The starting design was a 70-residue minibinder of three helices, modelled against a bacterial shikimate kinase. All structures here were computed, and so was every verdict on whether a change helped, hurt or left binding alone.

Target sequence: MEKKRRFRSNGNIVLIGFMGSGKSSVGKYLASCLNLEYISSDDIIEEREKMKISDIFKKYGEKYFREREKEVIRDVSNRKNTVIATGGGIVLNWENVENLKKNGVTFFLRTSCGTIYNRIKDDKTRPLLDVEDPISTIRRILKVRMPLYKAASDYIIDTSRLSVEEVSEKIKNYIRRIEDEKD

Starting design: MSVEEAVEDHFEYLKDVLEESGRKVDEKEFKKLRKDRTKGFKRMMKKGKISFPEALWKLALAISEFLEKL

Here is the predicted structure of the unmutated complex.
Amino acid sequence: MEKKRRFRSNGNIVLIGFMGSGKSSVGKYLASCLNLEYISSDDIIEEREKMKISDIFKKYGEKYFREREKEVIRDVSNRKNTVIATGGGIVLNWENVENLKKNGVTFFLRTSCGTIYNRIKDDKTRPLLDVEDPISTIRRILKVRMPLYKAASDYIIDTSRLSVEEVSEKIKNYIRRIEDEKD
Amino acid sequence: MSVEEAVEDHFEYLKDVLEESGRKVDEKEFKKLRKDRTKGFKRMMKKGKISFPEALWKLALAISEFLEKL
Repeated sequence: MEKKRRFRSNGNIVLIGFMGSGKSSVGKYLASCLNLEYISSDDIIEEREKMKISDIFKKYGEKYFREREKEVIRDVSNRKNTVIATGGGIVLNWENVENLKKNGVTFFLRTSCGTIYNRIKDDKTRPLLDVEDPISTIRRILKVRMPLYKAASDYIIDTSRLSVEEVSEKIKNYIRRIEDEKD
Repeated sequence: MSVEEAVEDHFEYLKDVLEESGRKVDEKEFKKLRKDRTKGFKRMMKKGKISFPEALWKLALAISEFLEKL
């Protein structure tokens, strides 16, 4: 059995970014590499509500969803030794950002609009893509949210030309540097 | 990162988006706004006892809300 480098802080690794930025893929791979648990806050919301996020929006609206999201973020941020993939809108509420930073290091997976569109374009269940000009809509939302993603993150990883493995390695290098500085 | 660097980074982003949309940026007015927001940022942290991350997020929120209205 190969030895894995242990994350010494007992904290969390938090992935922030827009849909299609690779948070799930990177998060799962990174958790496996570091022998940490992986969770998705959006998956937990869907489990609690027993419906897809798109249906939550349709049936109860965004305000209702954001309250459920805040509850889940509050709970998951108290974990230890966990890779947490978050929804693209968690940065809209300071309480989410504050809670995630309290026990974790936040990484913004910064991904170009074109790359995001190419990753999600075939998923017709996404309301974002059920519009006349989906790439323009993605561009607008990303431009609006970019300041919030940057403000919420401890580190930014530009991902558009990198594999899951390469992104994960950059994150591990930052974590290693953090641990070395604390010693 | 200093307060000045954080504010400058966010304001350079704002400037880039405005120019991309075809809007002209008055450099004197933009520089003054950046200076005023830097002073407000420091005041908020000192007197409001708000952490650097929270102050930065509040600045980001203001910029995000402005961009949403374009």

The binder's third helix lay across a largely nonpolar target surface formed by Trp94, Val144, Pro147, Leu148 and Ala151. Its first helix ran alongside, reaching the target's Lys143, Met146, Pro147 and Lys150. Below, swapped residues always belong to the binder, and the partners they touch belong to the target.

Round 1 combined H10Y, E54R, S64I and E68Y. His10 had hydrogen-bonded to the Pro147 backbone and Ser64 to that of Val144, while Glu54 rested on Trp94 and Glu68 on Val144. The variant came out far behind in the prediction. It had no reliable pose, perhaps because larger side chains crowded a close fit.

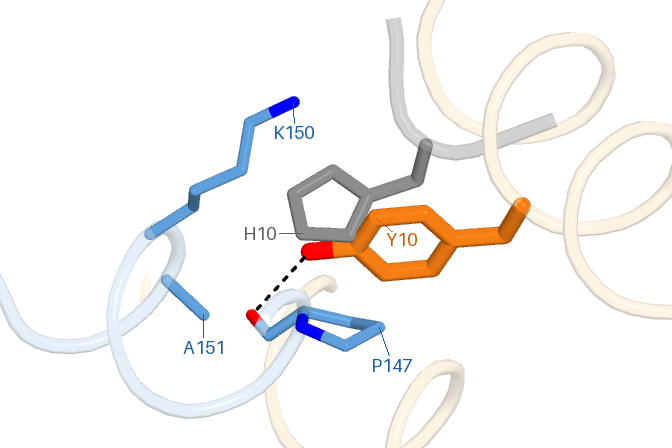
H10Y beside the target's Pro147, Lys150 and Ala151, with the old side chain gray, the new one orange and target residues blue. Only one of the repeated predictions is pictured each time, with dashes for its possible hydrogen bonds; the description keeps to bonds found in a majority of the models.

Round 2 tried D9N and Y13Q. Asp9 had formed a salt bridge with Lys150, and Tyr13 had lain against Lys143, Met146 and Pro147 while hydrogen-bonding to the Lys143 backbone. The pair was predicted to diminish binding sharply. Asn9 made no stable contact, Gln13 touched Pro147 and Lys150 instead, and the binder's Leu61 left Leu148. Glutamine probably could not replace the ring's broad surface.

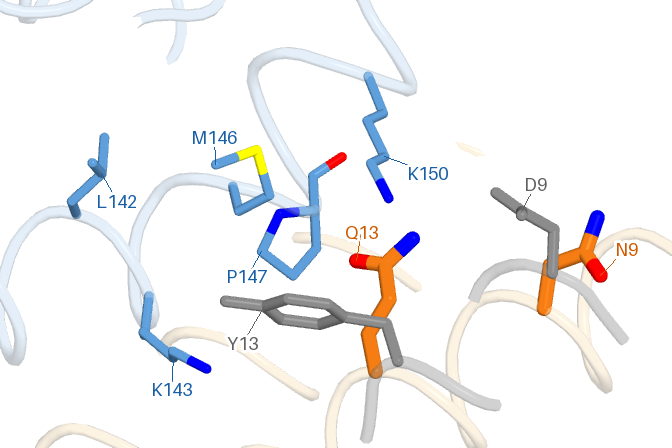
Y13Q and D9N with the target's Leu142, Lys143, Met146, Pro147 and Lys150.

In round 3 the swaps were E20L, E54N, A60L and L61N. Glu20 had paired with Lys143, Glu54 had touched Trp94, Ala60 had sat against Pro147 and Leu148, and Leu61 against Leu148. The design underperformed badly in silico and could not be placed with confidence. Crowding at position 60, lost charge or lost nonpolar contact could each have contributed.

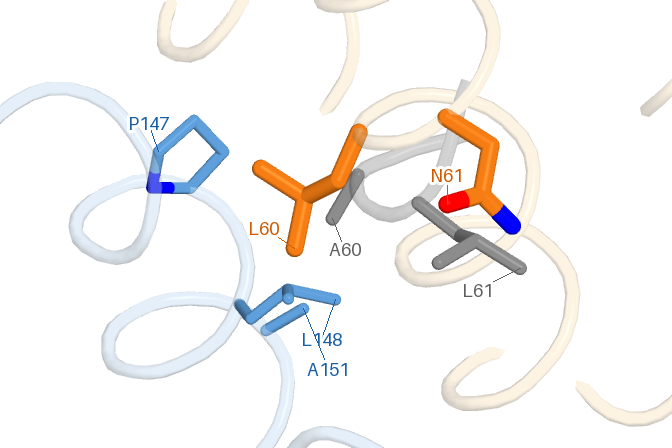
A60L and L61N, laid onto the earlier pose, with the target's Pro147, Leu148 and Ala151.

Round 4 brought D9R, Y13H, P53F and W57I. Asp9 and Tyr13 held the contacts described above, and Pro53 grazed Trp94 and Lys101. Trp57 lay against Asn93, Trp94 and Leu148 and hydrogen-bonded to the Val91 backbone. The prediction put this variant far behind, and its pose was uncertain. Isoleucine lacks tryptophan's ring and side-chain hydrogen bond donor, a plausible cost among several.

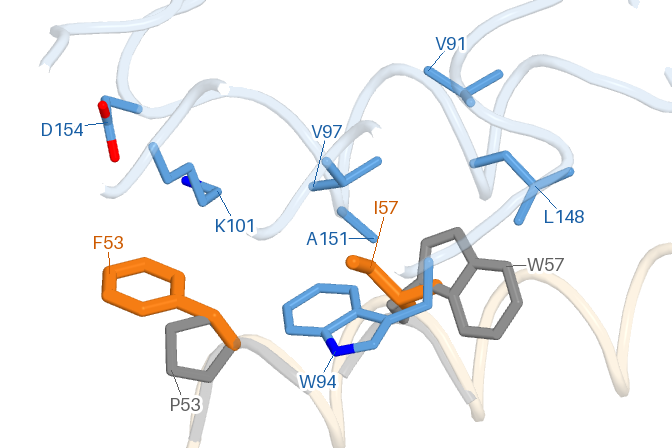
W57I and P53F, laid onto the earlier pose, with target residues including Val91, Trp94, Lys101 and Leu148.

Round 5 paired Y13D with L56M, replacing the ring over Met146 and Pro147 and a leucine that leaned on Ala151. Predicted binding fell steeply. Asp13 formed a salt bridge with Lys150, while the binder's Asp9 lost its own and His10 stopped packing on Pro147. Met56 only brushed Ala151. The new ion pair apparently did not repay the lost packing.

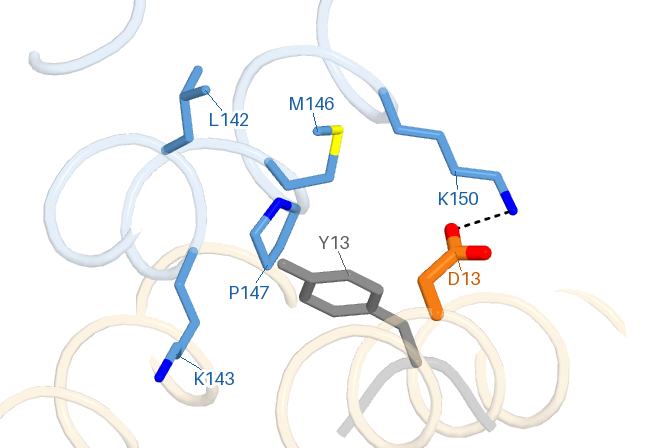
Y13D with the target's Leu142, Lys143, Met146, Pro147 and Lys150.

Round 6 introduced E54V and S64V, where Glu54 had touched Trp94 and Ser64 had nestled against Val144 and Leu148. It underperformed heavily in silico, with no dependable pose. Valine, like the earlier isoleucine, is branched and lacks serine's hydroxyl, which may explain both results, although position 54 also changed each time.

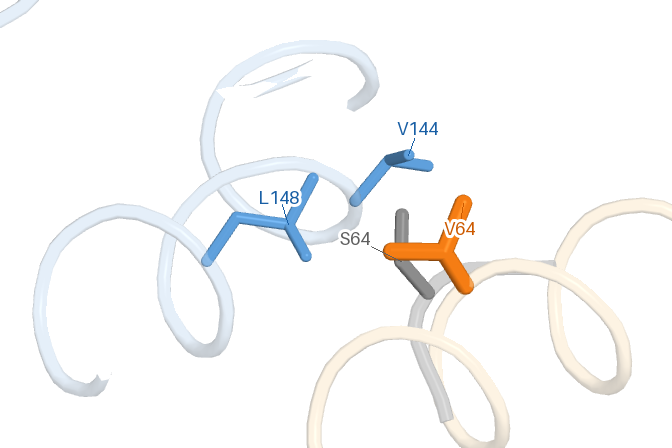
S64V with the target's Val144 and Leu148.

Round 7 made S2T, S21D, F52W and P53D. Of the old residues, only Pro53 reached the target, lightly touching Trp94 and Lys101. The set was predicted to boost binding and became the best design so far, carrying all four swaps forward. Asp21 paired with Lys143, Trp52 lay against Glu2 and Lys3, and Thr2 grazed the target's N-terminus. Asp53 formed salt bridges with Lys3 and Lys101 and packed against Trp94 and Lys101. Adding acids to a lysine-rich rim while sparing the core probably helped, though no swap was tested alone.

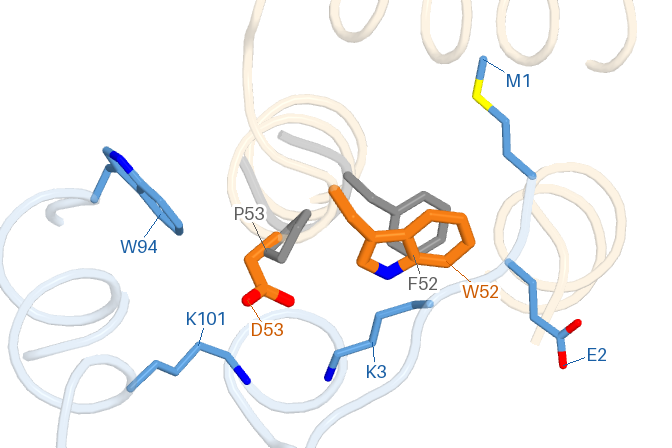
P53D and F52W with the target's Met1, Glu2, Lys3, Trp94 and Lys101.

Round 8 applied Y13A, D53E, A60V and I63F to that design. Tyr13, Ala60 and Ile63 had all touched Pro147, and Asp53 had held its new lysine partners. The variant came out far behind in the prediction, without a trustworthy pose. Removing one ring and enlarging two other side chains likely spoiled the fit around Pro147.

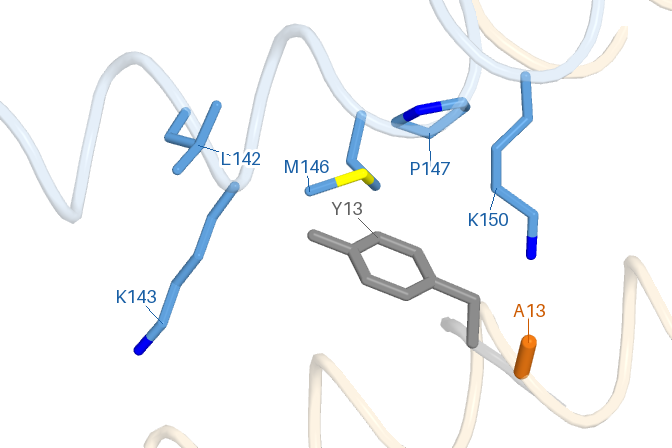
Y13A, laid onto the earlier pose, with the target's Leu142, Lys143, Met146, Pro147 and Lys150.

Round 9 tested L56K and L61E, at the leucines covering Ala151 and Leu148. They were predicted to diminish binding greatly. Both new residues barely reached those partners, and the binder lost the Asp9 salt bridge, the His10 hydrogen bond and Asp53's packing on Trp94. Charged side chains seemed a poor match for this nonpolar patch.

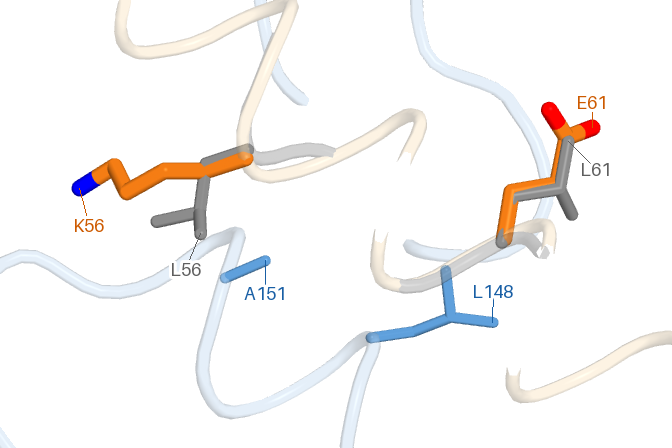
L56K and L61E with the target's Leu148 and Ala151.

Round 10 repeated L56K and L61E and added M1Q and E65N. The binder's Met1 had made a backbone hydrogen bond with Lys3, and Glu65 had no steady partner. This design underperformed the best so far in silico. Gln1 and Asn65 made no lasting contact, and positions 56 and 61 again loosened their hold. The contacts did not explain why the setback was milder than in round 9.

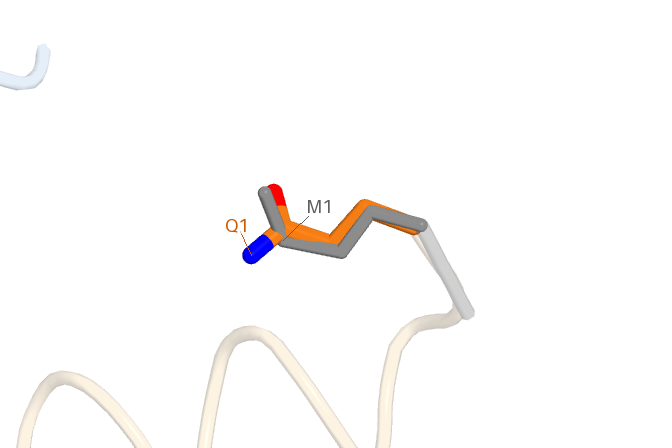
M1Q, with the old binder laid onto the new pose and no target residue close enough to draw.

Round 11 tried K42S and S51F. Lys42 had rested on the target's Met1, and Ser51 had skimmed Trp94. The result fell far behind in the prediction. Neither new residue held a contact, and the binder's His10 lost its hydrogen bond, but these small changes hardly accounted for so large a drop.

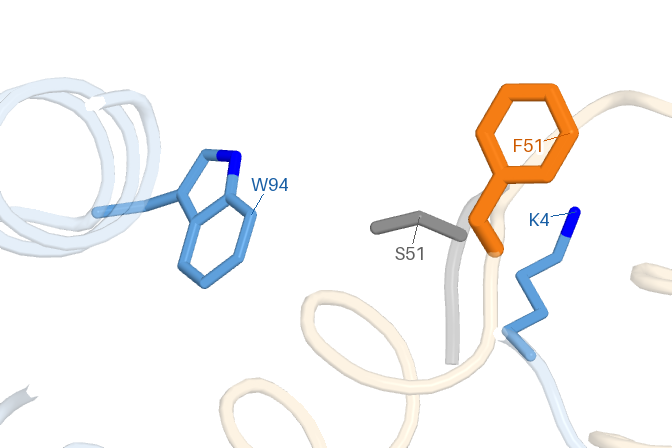
S51F with the target's Lys4 and Trp94.

Round 12 combined M1Q, at the residue bonded to the Lys3 backbone, with K58R, at one with no regular partner. Predicted binding was essentially unchanged, and the swaps were not kept. Gln1 retained the backbone bond, which needs no particular side chain, and Arg58 stayed unengaged. The binder's Asp9 salt bridge and His10 hydrogen bond both disappeared, suggesting that they were dispensable.

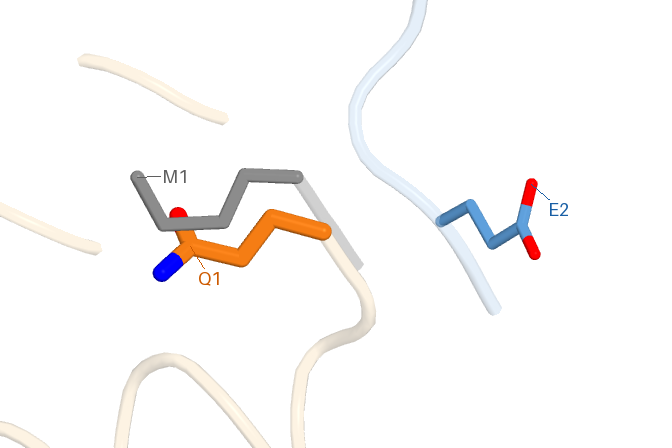
M1Q with the target's Glu2.

Round 13 made M45L, K46V, A60V and L61F. Met45 and Lys46 had touched the target's Met1, Ala60 had met Pro147 and Leu148, and Leu61 had covered Leu148. The variant underperformed by a wide margin in silico. Leu45 and Val46 let go of the target. Val60 and Phe61 kept their partners, but the binder's Asp9, His10 and Asp53 each lost contact, so the added bulk may have shifted the binder.

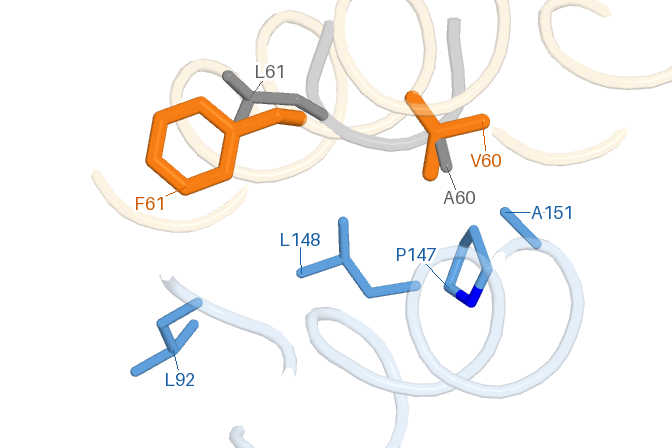
A60V and L61F with the target's Leu92, Pro147, Leu148 and Ala151.

Round 14 brought M1Q, M45F, D53E and L56Q. The old residues had met, in order, the Lys3 backbone, the target's Met1, the Lys3, Trp94 and Lys101 cluster, and Ala151. The set was predicted to diminish binding. Gln1 and Phe45 were disengaged, Gln56 hardly touched Ala151, and Glu53 kept only Trp94. The binder's Asp9 and His10 also lost their contacts. Charge alone seemed insufficient at position 53, where length may matter too.

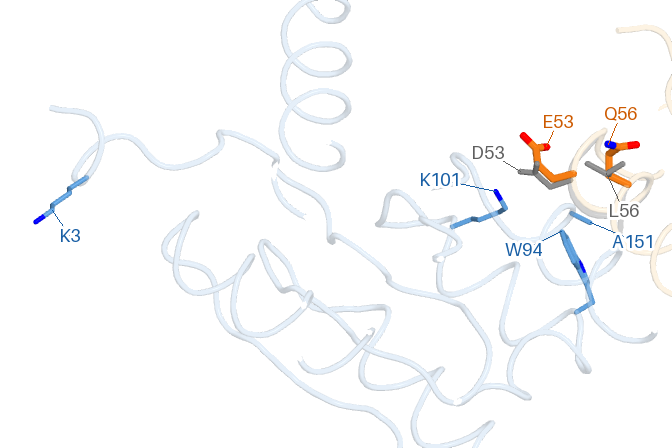
D53E and L56Q with the target's Lys3, Trp94, Lys101 and Ala151.

Round 15 paired H10N with S51D. His10 had packed on Pro147 and bonded to its backbone, while Ser51 had grazed Trp94. This variant came out ahead in the prediction and became the best design so far. Asn10 and Asp51 touched those same partners only lightly, the binder's Asp53 gained a salt bridge with Arg6, and Asp9 lost its own. Extra negative charge near the target's basic N-terminus may have helped, but the contacts did not settle which swap mattered.

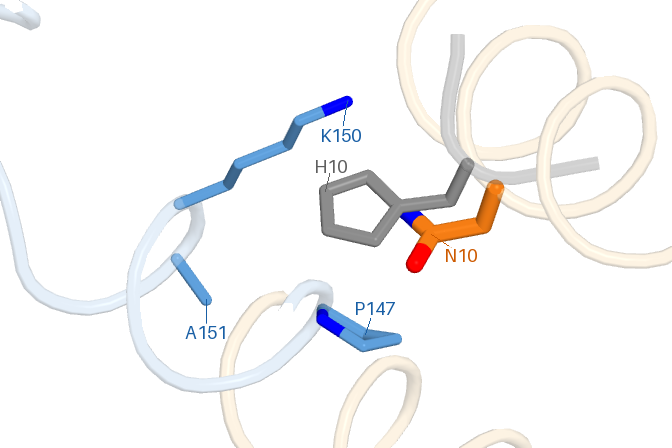
H10N with the target's Pro147, Lys150 and Ala151.

Round 16 applied M1Q, E5D, D53N and L56K to the new design. The binder's Met1 had bonded to the Lys3 backbone, Glu5 had been free, Asp53 had engaged Arg6, Trp94 and Lys101, and Leu56 had leaned on Ala151. It underperformed in silico. Gln1 and Asp5 had no stable partners, Asn53 kept only Lys101, and Lys56 just brushed Ala151. The binder's Val3 and Met45 also released the target's Met1. The lost acid and lost leucine were both plausible causes.

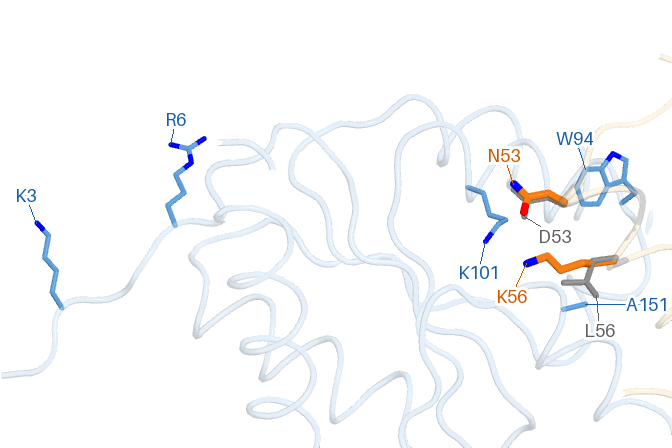
D53N and L56K with the target's Lys3, Arg6, Trp94, Lys101 and Ala151.

The best design overall came from round 15 and carried S2T, H10N, S21D, S51D, F52W and P53D. It outperformed the start in silico and had a confidently modelled interface.

Final design: MTVEEAVEDNFEYLKDVLEEDGRKVDEKEFKKLRKDRTKGFKRMMKKGKIDWDEALWKLALAISEFLEKL

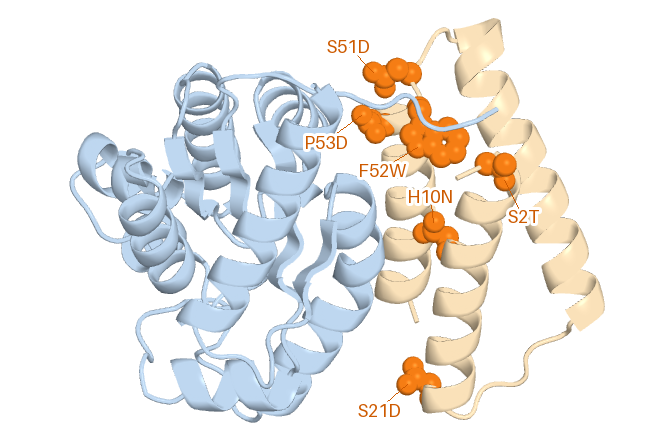
The final complex, with the target pale blue, the binder pale orange and side chains that differ from the start as orange spheres.

For this target, the predictions favored keeping the binder's core intact. That meant Tyr13 over the target's Lys143, Met146 and Pro147, and Trp57 between Trp94 and Leu148 with its hydrogen bond to Val91. It also meant leucines at 56 and 61, Ile63 on Pro147, Leu67 and Glu68 on Val144, and small residues at 60 and 64, the latter able to hydrogen-bond to the Val144 backbone. Around that core, they favored acids at 20 and 21 facing Lys143, aspartate at 53 facing Arg6 and Lys101, Glu54 against Trp94, and Trp52 against the target's N-terminus. The contacts of the binder's Asp9 and His10 appeared expendable. Designs fared worse in the prediction when they replaced Tyr13, enlarged positions 60 or 64, or put polar side chains at 56 or 61. Since swaps always came in groups, each of these preferences remained an inference.